The target was immunity protein 8 of a polymorphic toxin system from Asanoa. Its site lay mostly on beta strands and neighbouring loops, where aromatic and aliphatic side chains sat among charged ones.

Target sequence: MMTLIAADGARTEDPDPATIATALRALTIENWFVILEENDDTFMQVAVKPDWFALERRAGGDETHVGAEVATIDEIIEAFQAYARQDPDWISRFTWARVRL

The binder was an antibody Fv, which began as: VH: QVQLVQSGAEVKKPGASVKVSCKGSGYTDDDYIIHWVRQAPGQRLEWIGEILTFFGKAYYNQKFKGRVTLTVDISASTAYMELSSLRSEDTAVYYCARTRQFNWRLRRIKVWGQGTLVTVSS VL: DVVMTQSPLSLPVTPGEPASISCRSSQSDEDSDDNRIINWYLQKPGQSPQLLIYGVSKRASGVPDRFSGSGSGTDFTLKISRVEAEDVGVYYCMQLGQGFGTFGQGTKVEIK

Predicted starting complex, target first:
């Protein structure tokens, strides 16, 4: 079971692909992040930046927490939808670096 | 490693304004939130507000009802807090602090400035 | 708004003895949901606050394992298994969320 969470507090359990896309296309300064989580320590998430998106993933702790700069929302949507169906092929699409926490 | 360095102590009269600066070393690209917290003599810590660094979007404790303004100058790696219409009860040490993570499950205020004493006296 | 209530407000301790500080949130579980987190801070005399516990129970880097946090719902606890002289100061719980933060009153821990 996965939960989709937006910065405004909206939550959707087991979101379908269309729900994921809608939430991500609704990103703004006012609603500036979306999280898709399996649990409190395992998730994919994204935050809006002025000219790009900060895509992050975590799998069980700070040592697994990495991020990538992504140019388009379409790339983010594809990654989230793949993550939701547990397809790992999205991982190689990005250049990951450790996130300092 | 990362440090927040605040401007020096200020003495102000009632009705004036004060602007405290908070400069981050290593304030490079993704400090997501700068918090401001104050502590009056002998009193608890009190959260004033926070600002999202990249967008300058600020959120405020309602207690300060338009008297506080938070800003950030990313190119200077510096955040600012301006408090207007000062009263004697605004005498406090003002801290800046930061949270690096936007996910609230991981939010923690780990890095604090040294504090800035603001004294309001007639 | 949310009120964080700490107990006790003053806690004299003998070195080597355990200490326990409770923190209660005025919000209900239904209203508090997963968007909020409880952290604990120690403020030593003349210093900025320092993080001890985040996410209710996770120790911050460099914090000794004699410190532990627990709780759920509206009730949270910080425990020190064996108080040492350097542990004196004021302990604060804090609820931190999206666009808000609230500290408890503080608990002053001092050596008897």
């Amino acid at each position: 079971m996965m939960t989709l969470i937006a910065a405004d507090g909206a939550r959707t359990e087991d979101p379908d692909p269309a729900t994921i896309a809608t939430a991500l296309r609704a990103l703004t300064i006012e609603n500036w992040f979306v999280i898709l989580e399996e649990n409190d320590d395992t998730f994919m998430q994204v935050a809006v930046k002025p000219d790009w998106f900060a895509l992050e993933r975590r799998a069980g702790g700070d040592e697994t927490h990495v991020g990538a700069e992504v140019a388009t929302i379409d790339e983010i949507i594809e990654a989230f939808q793949a993550y939701a169906r547990q397809d790992p092929d999205w991982i190689s699409r990005f250049t990951w670096a450790r996130v300092r926490l | 490693q990362v440090q927040l360095v605040q401007s020096g102590a200020e003495v102000k009269k009632p009705g004036a304004s004060v602007k405290v600066s908070c400069k981050g070393s290593g304030y490079t690209d993704d400090d997501y939130i700068i918090h401001w917290v104050r502590q009056a003599p002998g009193q608890r810590l009190e959260w004033i507000g926070e600002i999202l660094t990249f967008f300058g979007k600020a959120y405020y404790n309602q207690k300060f009802k338009g008297r506080v303004t938070l800003t950030v100058d990313i190119s200077a790696s510096t955040a600012y807090m301006e408090l207007s219409s000062l009263r004697s009860e605004d005498t406090a040490v003002y801290y800046c602090a930061r949270t690096r993570q936007f996910n609230w499950r991981l939010r923690r205020i780990k890095v604090w400035g040294q504090g800035t004493l603001v004294t309001v006296s007639s | 708004d949310v009120v964080m209530t700490q107990s006790p407000l003053s806690l004299p301790v003998t070195p080597g003895e355990p200490a326990s500080i409770s923190c209660r949130s005025s919000q209900s579980d239904e209203d508090s949901d997963d968007n909020r987190i409880i952290n604990w801070y120690l403020q030593k005399p003349g210093q900025s606050p320092q993080l001890l516990i985040y996410g209710v129970s996770k120790r911050a880097s460099g914090v000794p394992d004699r410190f532990s946090g627990s709780g759920s719902g509206t009730d949270f606890t910080l425990k020190i298994s064996r108080v040492e002289a350097e542990d004196v100061g004021v302990y604060y719980c804090m609820q931190l969320g999206q666009g808000f933060g609230t500290f408890g009153q503080g608990t002053k821990v001092e050596i008897k």

All structures here were predicted, and every outcome was computed from their interfaces rather than measured. Numbering runs sequentially along each chain, not by an antibody scheme. Binder residues carry the prefix VH or VL, and all others belong to the target. Each mutant was built on, and compared with, the best design so far, called the template.

The first mutant had serine in place of VH Asp30 and leucine in place of both VH Phe55 and VH Lys57. The aspartate had grazed Lys49 and Arg100, the phenylalanine had rested against Ile29, Val48, Lys49 and Pro50, and the lysine had formed a salt bridge with Glu30. Predicted affinity fell. The serine hydrogen-bonded to Lys49, but VH Leu55 reached only Ile29 and VH Leu57 found no stable partner. In this setting, the thinner CDR-H2 contact may have outweighed the new bond.

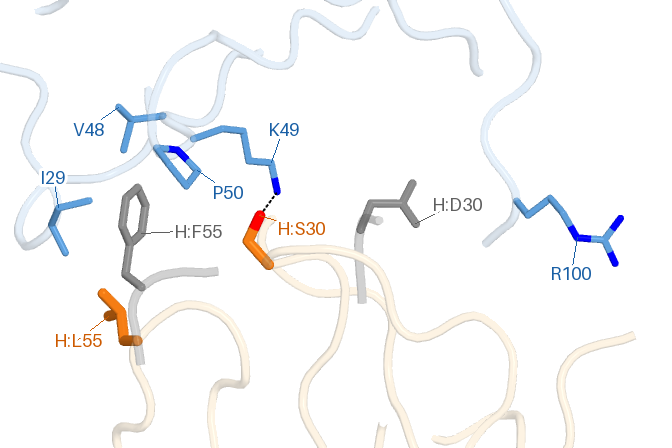
Leucine in place of VH Phe55 and serine in place of VH Asp30 are shown near Ile29, Val48, Lys49, Pro50 and Arg100, with old side chains gray, new ones orange and target residues blue. Here and below, any dashes link polar atoms that lie close in one sampled model; only those that persist from model to model count as bonds in the text.

Next came isoleucine in place of VH Leu52, tryptophan in place of both VH Phe54 and VH Phe102, and asparagine in place of VL Asp33. The leucine had touched Trp32, and VH Phe54 had met Lys49 and Pro50. VH Phe102 had lain across Trp32, Phe33, Gln45, Val46, Ala47 and Glu56, while the aspartate had no lasting contact. This mutant ranked higher and became the template. VH Ile52 and VH Trp102 kept their predecessors' partners, and VL Asn33 reached Gly9. VH Trp54 lay against Trp32 and Lys49 and hydrogen-bonded to the Val48 backbone. An indole offers a broader face than a phenyl ring and adds a donor, which plausibly helped, although no mutation was isolated.

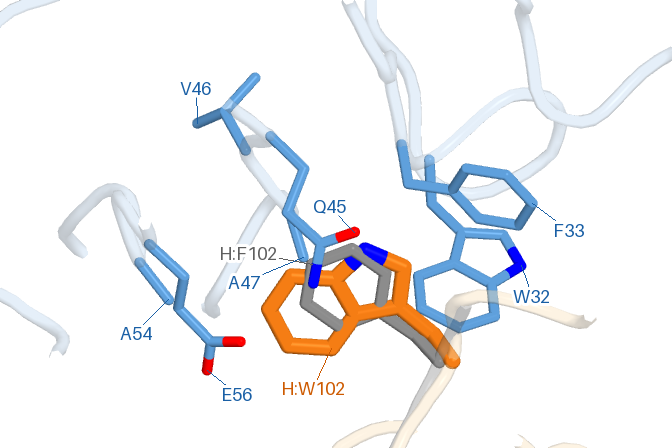
Tryptophan in place of VH Phe102 is shown with Trp32, Phe33, Gln45, Val46, Ala47 and Glu56.

Leucine in place of VH Ile52, beside Trp32, was then combined with aspartate in place of VH Asn103, tyrosine in place of VH Arg105 and isoleucine in place of VH Leu106. The asparagine had hydrogen-bonded to Gln45 and touched Ile35 and Phe43, the arginine had paired with Glu37, and VH Leu106 had leaned on Phe43 and Arg58. The mutant scored far below the template. The tyrosine touched Ile5, Ile35 and Asp40 and bonded to Glu37, but the aspartate and isoleucine hardly met the target. VH Gln101 also lost its hydrogen bonds to Gln45, Glu56 and His65, suggesting that the polar network of CDR-H3 had been disrupted.

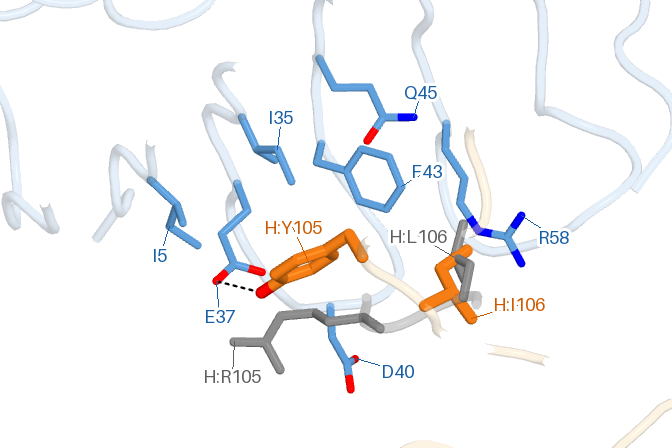
Tyrosine in place of VH Arg105 and isoleucine in place of VH Leu106 appear with Ile5, Ile35, Glu37, Asp40, Phe43 and Arg58.

Another mutant carried leucine in place of VH Phe55, which now touched Ile29, Trp32 and Val48, and lysine in place of VH Arg100, which paired with Glu56 and lay against Val99 and Leu101. Predicted affinity was essentially unchanged, and the template stayed. The leucine retained only Trp32 and the lysine only Leu101, so the lost contacts apparently contributed little on balance.

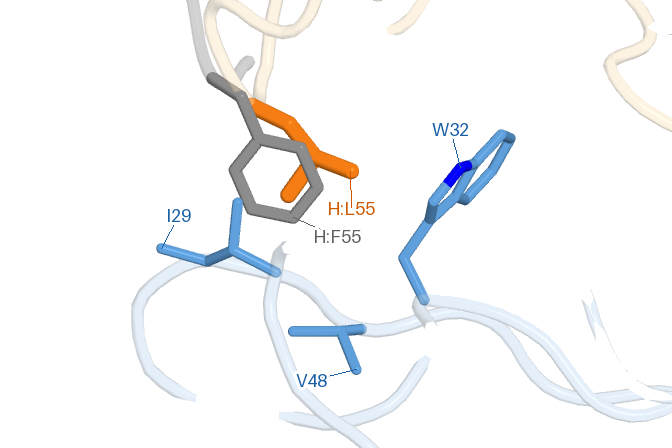
Leucine in place of VH Phe55 is drawn beside Ile29, Trp32 and Val48.

Leucine in place of VH Ile52 was tried again, with serine in place of VH Arg108. The old residues had contacted Trp32 and formed a salt bridge with Asp62, respectively. The mutant ranked about level with the template and was not kept. Leucine still met Trp32, whereas serine made no steady contact. The Asp62 bridge seemed dispensable, perhaps because pairing charges barely repaid the cost of removing their water.

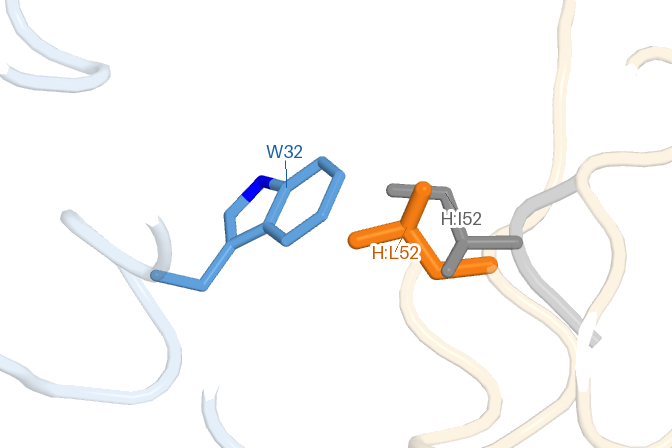
Leucine in place of VH Ile52 is shown next to Trp32.

The next mutant had tyrosine in place of VH Gly26, serine in place of VH Trp54, leucine in place of VH Phe55 and proline in place of VH Arg105. The glycine had no regular partner, the two aromatics had together covered Ile29, Trp32, Val48 and Lys49, and the arginine had engaged Glu37 and Asp40. Predicted affinity fell sharply. The complex could not be modelled reliably, so no new contacts could explain why. Losing a large ring and constraining CDR-H3 with proline were both possible causes.

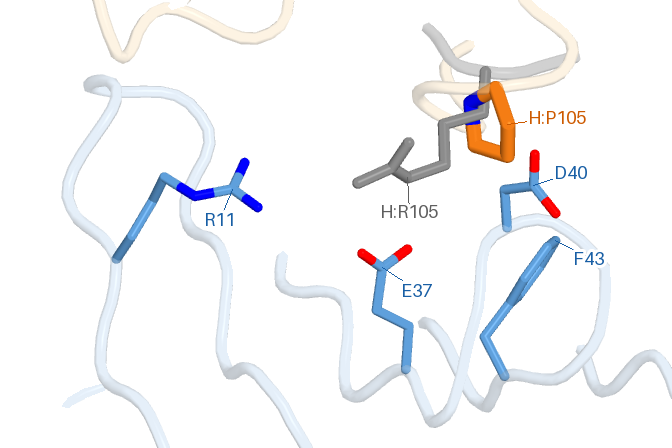
Proline in place of VH Arg105 is shown with Arg11, Glu37, Asp40 and Phe43.

Arginine in place of VH Lys57 and tyrosine in place of VH Arg108 changed the residues that bridged to Glu30 and Asp62. This pair scored about the same as the template, which was retained. The new arginine preserved the Glu30 bridge and added a hydrogen bond to the Ile29 backbone, while the tyrosine only brushed Leu101. The changes may have been individually minor, or may have offset one another.

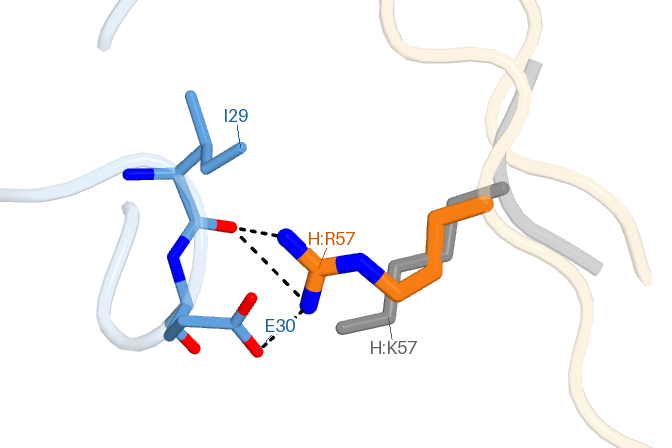
Arginine in place of VH Lys57 appears beside Ile29 and Glu30.

Leucine was then put in place of both VH Phe55, the neighbour of Ile29, Trp32 and Val48, and VH Lys57, the partner of Glu30. The mutant was predicted to bind better and became the template. VH Leu55 kept those neighbours, and VH Leu57 settled against Trp32. Elsewhere, VH Tyr59 gained a hydrogen bond to Trp32 and VL Gln98 met Phe33. Enclosing Trp32 was probably worth more than the salt bridge. The same leucines had ranked lower in the first mutant, so context mattered, possibly the presence of VH Trp54 or the retention of VH Asp30.

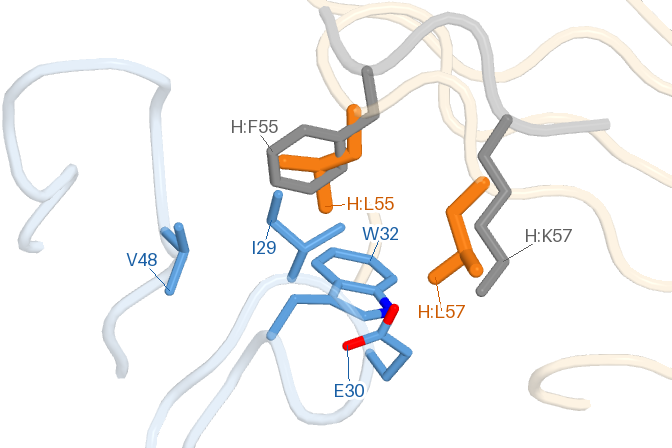
Leucines in place of VH Phe55 and VH Lys57 are drawn with Ile29, Glu30, Trp32 and Val48.

On this template came valine in place of VH Arg100, glycine in place of VL Asp34 and asparagine in place of VL Gln98. By now the arginine only skimmed Glu56 and the target's C-terminal Val99, Arg100 and Leu101. The aspartate had no stable contact, and the glutamine touched Phe33. Predicted affinity rose, and all three mutations were carried forward. Valine packed against Leu101, glycine lay just within reach of Arg11, and asparagine bonded to the Ala7 backbone while keeping Phe33. Either the nonpolar contact or the new bond could have helped, and the gain came despite loss of the Asp62 bridge.

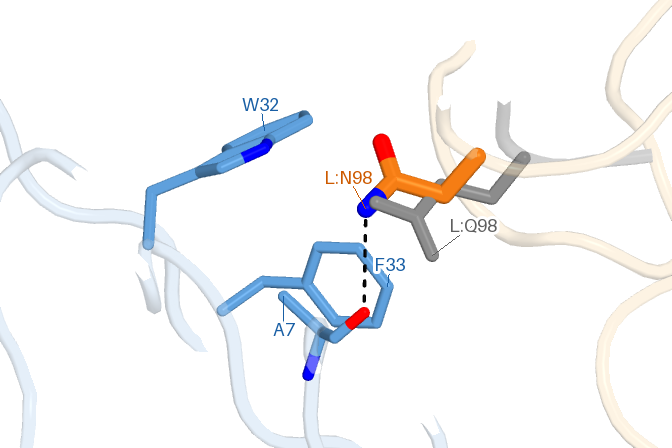
Asparagine in place of VL Gln98 is shown with Ala7, Trp32 and Phe33.

Leucine in place of VH Ile33 was paired with aspartate in place of VH Trp54. Both old residues had touched Trp32, and the tryptophan had also held Lys49 and the Val48 backbone. The mutant ranked much lower. Aspartate formed a salt bridge with Lys49, but neither new residue held Trp32, and the backbone bond was gone. A charge pair was probably a poor substitute for the indole, consistent with the earlier mutant that had serine there.

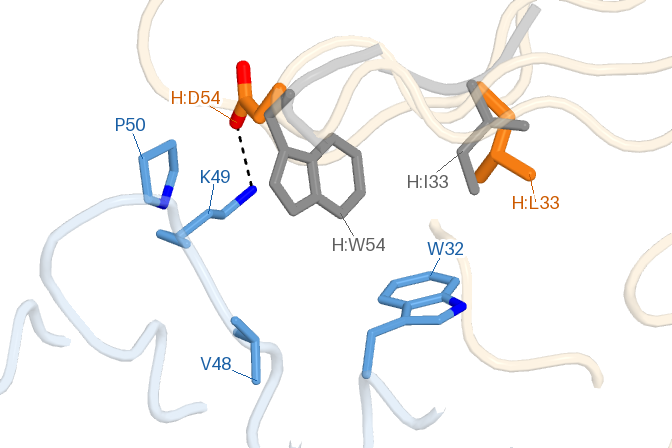
Aspartate in place of VH Trp54 and leucine in place of VH Ile33 appear with Trp32, Val48, Lys49 and Pro50.

Valine in place of VH Leu55 and arginine in place of VH Leu57 followed. Both leucines had contacted Ile29 and Trp32, with the former also reaching Val48 and the latter Glu30. There was a large fall in predicted affinity. Valine touched only Ile29, arginine had no steady partner, and the hydrogen bonds from VH Tyr59 and VL Asn98 disappeared. Arginine had been tolerated here alongside VH Phe55, so the likely problem was uncovering Trp32 at both positions at once.

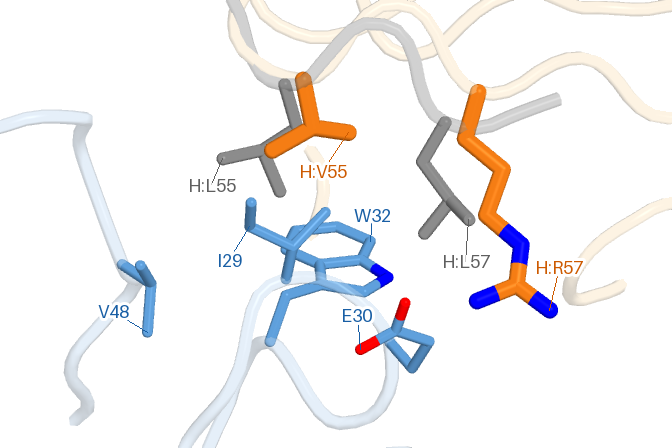
Valine in place of VH Leu55 and arginine in place of VH Leu57 are shown near Ile29, Glu30, Trp32 and Val48.

The following mutant had glutamine in place of VH Tyr27, which made no lasting contact, and aspartate in place of VH Asn103, which touched Phe43 and hydrogen-bonded to Gln45. It scored below the template. Neither new residue engaged the target, the binder shifted, and VH Gln101 lost its bonds to Gln45 and Glu56. Both mutants containing VH Asp103 thus disturbed the same network, perhaps because aspartate lacks the amide donor and brings negative charge to a surface bearing Glu37 and Glu56.

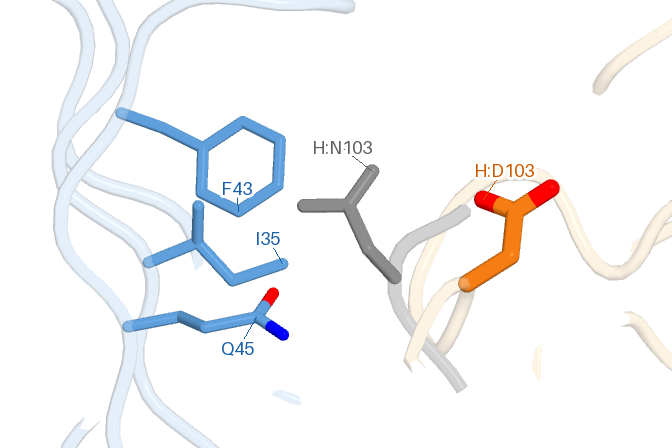
Aspartate in place of VH Asn103 is drawn with Ile35, Phe43 and Gln45.

Serine in place of VH Arg107, which had only grazed Trp32, came with arginine in place of VL Gly99, which had no consistent contact. The mutant ranked higher and took over as the template. The serine made no steady contact, while VL Arg99 lay against Trp32. VH Asp30 gained a salt bridge with the target's Arg100 and VH Trp104 reached Phe33, although VH Gln101 lost its bond to Glu56. Arginine's flat, cationic end suits an aromatic face, so it may have been better placed on VL, but the two mutations were not separated.

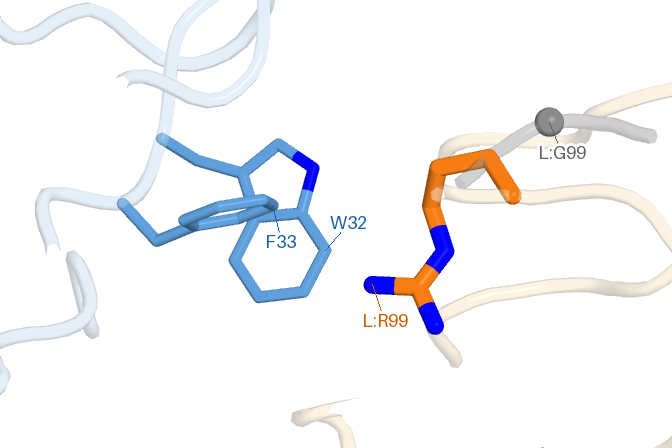
Arginine in place of VL Gly99 appears beside Trp32 and Phe33.

Glycine was next put in place of VH Gln101, and leucine in place of VL Asn35. The glutamine had bonded to Gln45 and touched Leu101, and the asparagine had lightly brushed Glu37 and Asp40. This mutant was predicted to bind worse. Glycine scarcely reached Leu101, leucine found no partner, and VL Arg99 left Trp32. The missing Gln45 bond and a more flexible loop were plausible contributors.

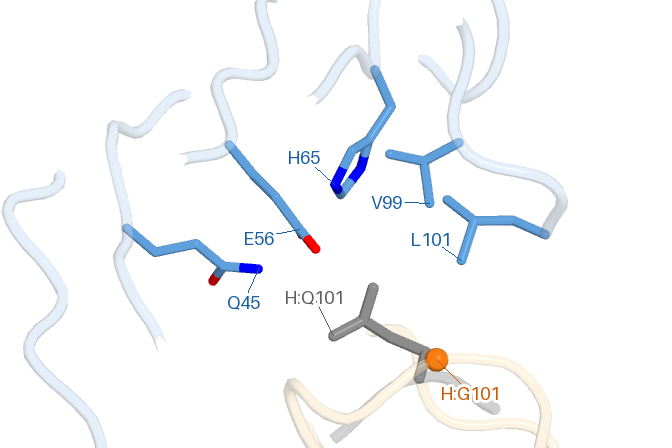
Glycine in place of VH Gln101 is shown with Gln45, Glu56, His65, Val99 and Leu101.

Another mutant combined histidine in place of VH Trp102, methionine in place of VH Arg108 and tryptophan in place of VL Asn98. The old tryptophan had spanned Trp32, Phe33, Ile35, Gln45, Val46 and Ala47, the arginine had met Asp62 and Leu101, and the asparagine had bonded to the Ala7 backbone. The result ranked lower. The binder shifted, leaving histidine against Phe43, Arg58 and Leu101, with hydrogen bonds to Asp41 and Gln45. Methionine had no stable contact, and VL Trp98 touched Ala7, Asp8 and Glu30. Histidine may have been too small and polar for a patch that had accepted phenylalanine and tryptophan, though the added VL bulk could also have moved the binder.

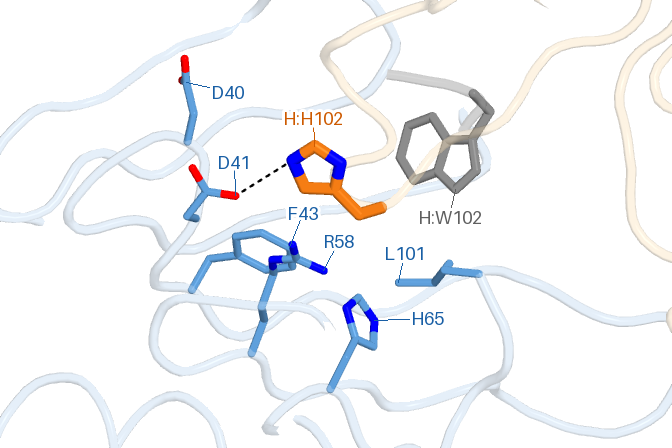
Histidine in place of VH Trp102 is shown near Asp41, Phe43, Arg58 and Leu101, with the old binder laid onto the new pose.

The best design overall was the template that introduced VH Ser107 and VL Arg99. It also carried VH Ile52, VH Trp54, VH Leu55, VH Leu57, VH Val100, VH Trp102, VL Asn33, VL Gly34 and VL Asn98. It ranked far higher than the starting Fv, and its interface was predicted with confidence.

Its sequence was: VH: QVQLVQSGAEVKKPGASVKVSCKGSGYTDDDYIIHWVRQAPGQRLEWIGEIITWLGLAYYNQKFKGRVTLTVDISASTAYMELSSLRSEDTAVYYCARTVQWNWRLSRIKVWGQGTLVTVSS VL: DVVMTQSPLSLPVTPGEPASISCRSSQSDEDSNGNRIINWYLQKPGQSPQLLIYGVSKRASGVPDRFSGSGSGTDFTLKISRVEAEDVGVYYCMQLGNRFGTFGQGTKVEIK

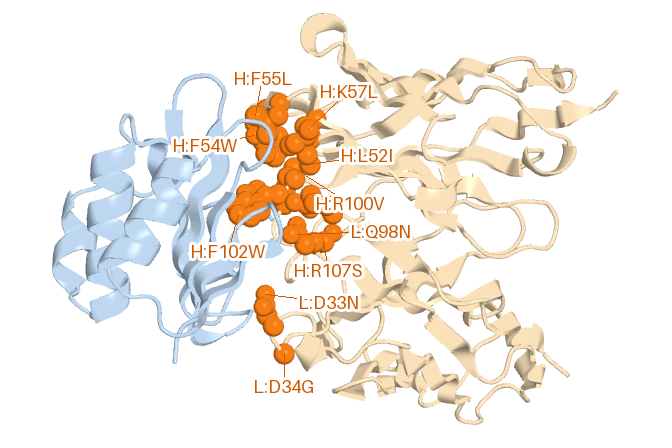
The whole final complex is shown with the target pale blue, the binder pale orange and side chains that differ from the start as orange spheres.

Taken together, the predictions favored a binder that surrounded the target's Trp32 and covered the adjacent strands. They favored large aromatics at VH 54 and VH 102, with the former also bonding to the Val48 backbone. Around Trp32 they favored leucines at VH 55 and VH 57, isoleucine or leucine at VH 52, tyrosine at VH 59 and arginine at VL 99. Neutral amides suited VH 101 and VH 103, facing Gln45, and VL 98, facing the Ala7 backbone, while valine at VH 100 suited Leu101. The salt bridges to Glu30 and Asp62 appeared expendable, whereas VH Arg105, the partner of Glu37, was replaced only in mutants that ranked far lower. With the caution that mutations always came in groups, the predictions argued against small polar residues at VH 54 or VH 102, aspartate at VH 103, glycine at VH 101, proline at VH 105, and combinations that uncovered Trp32.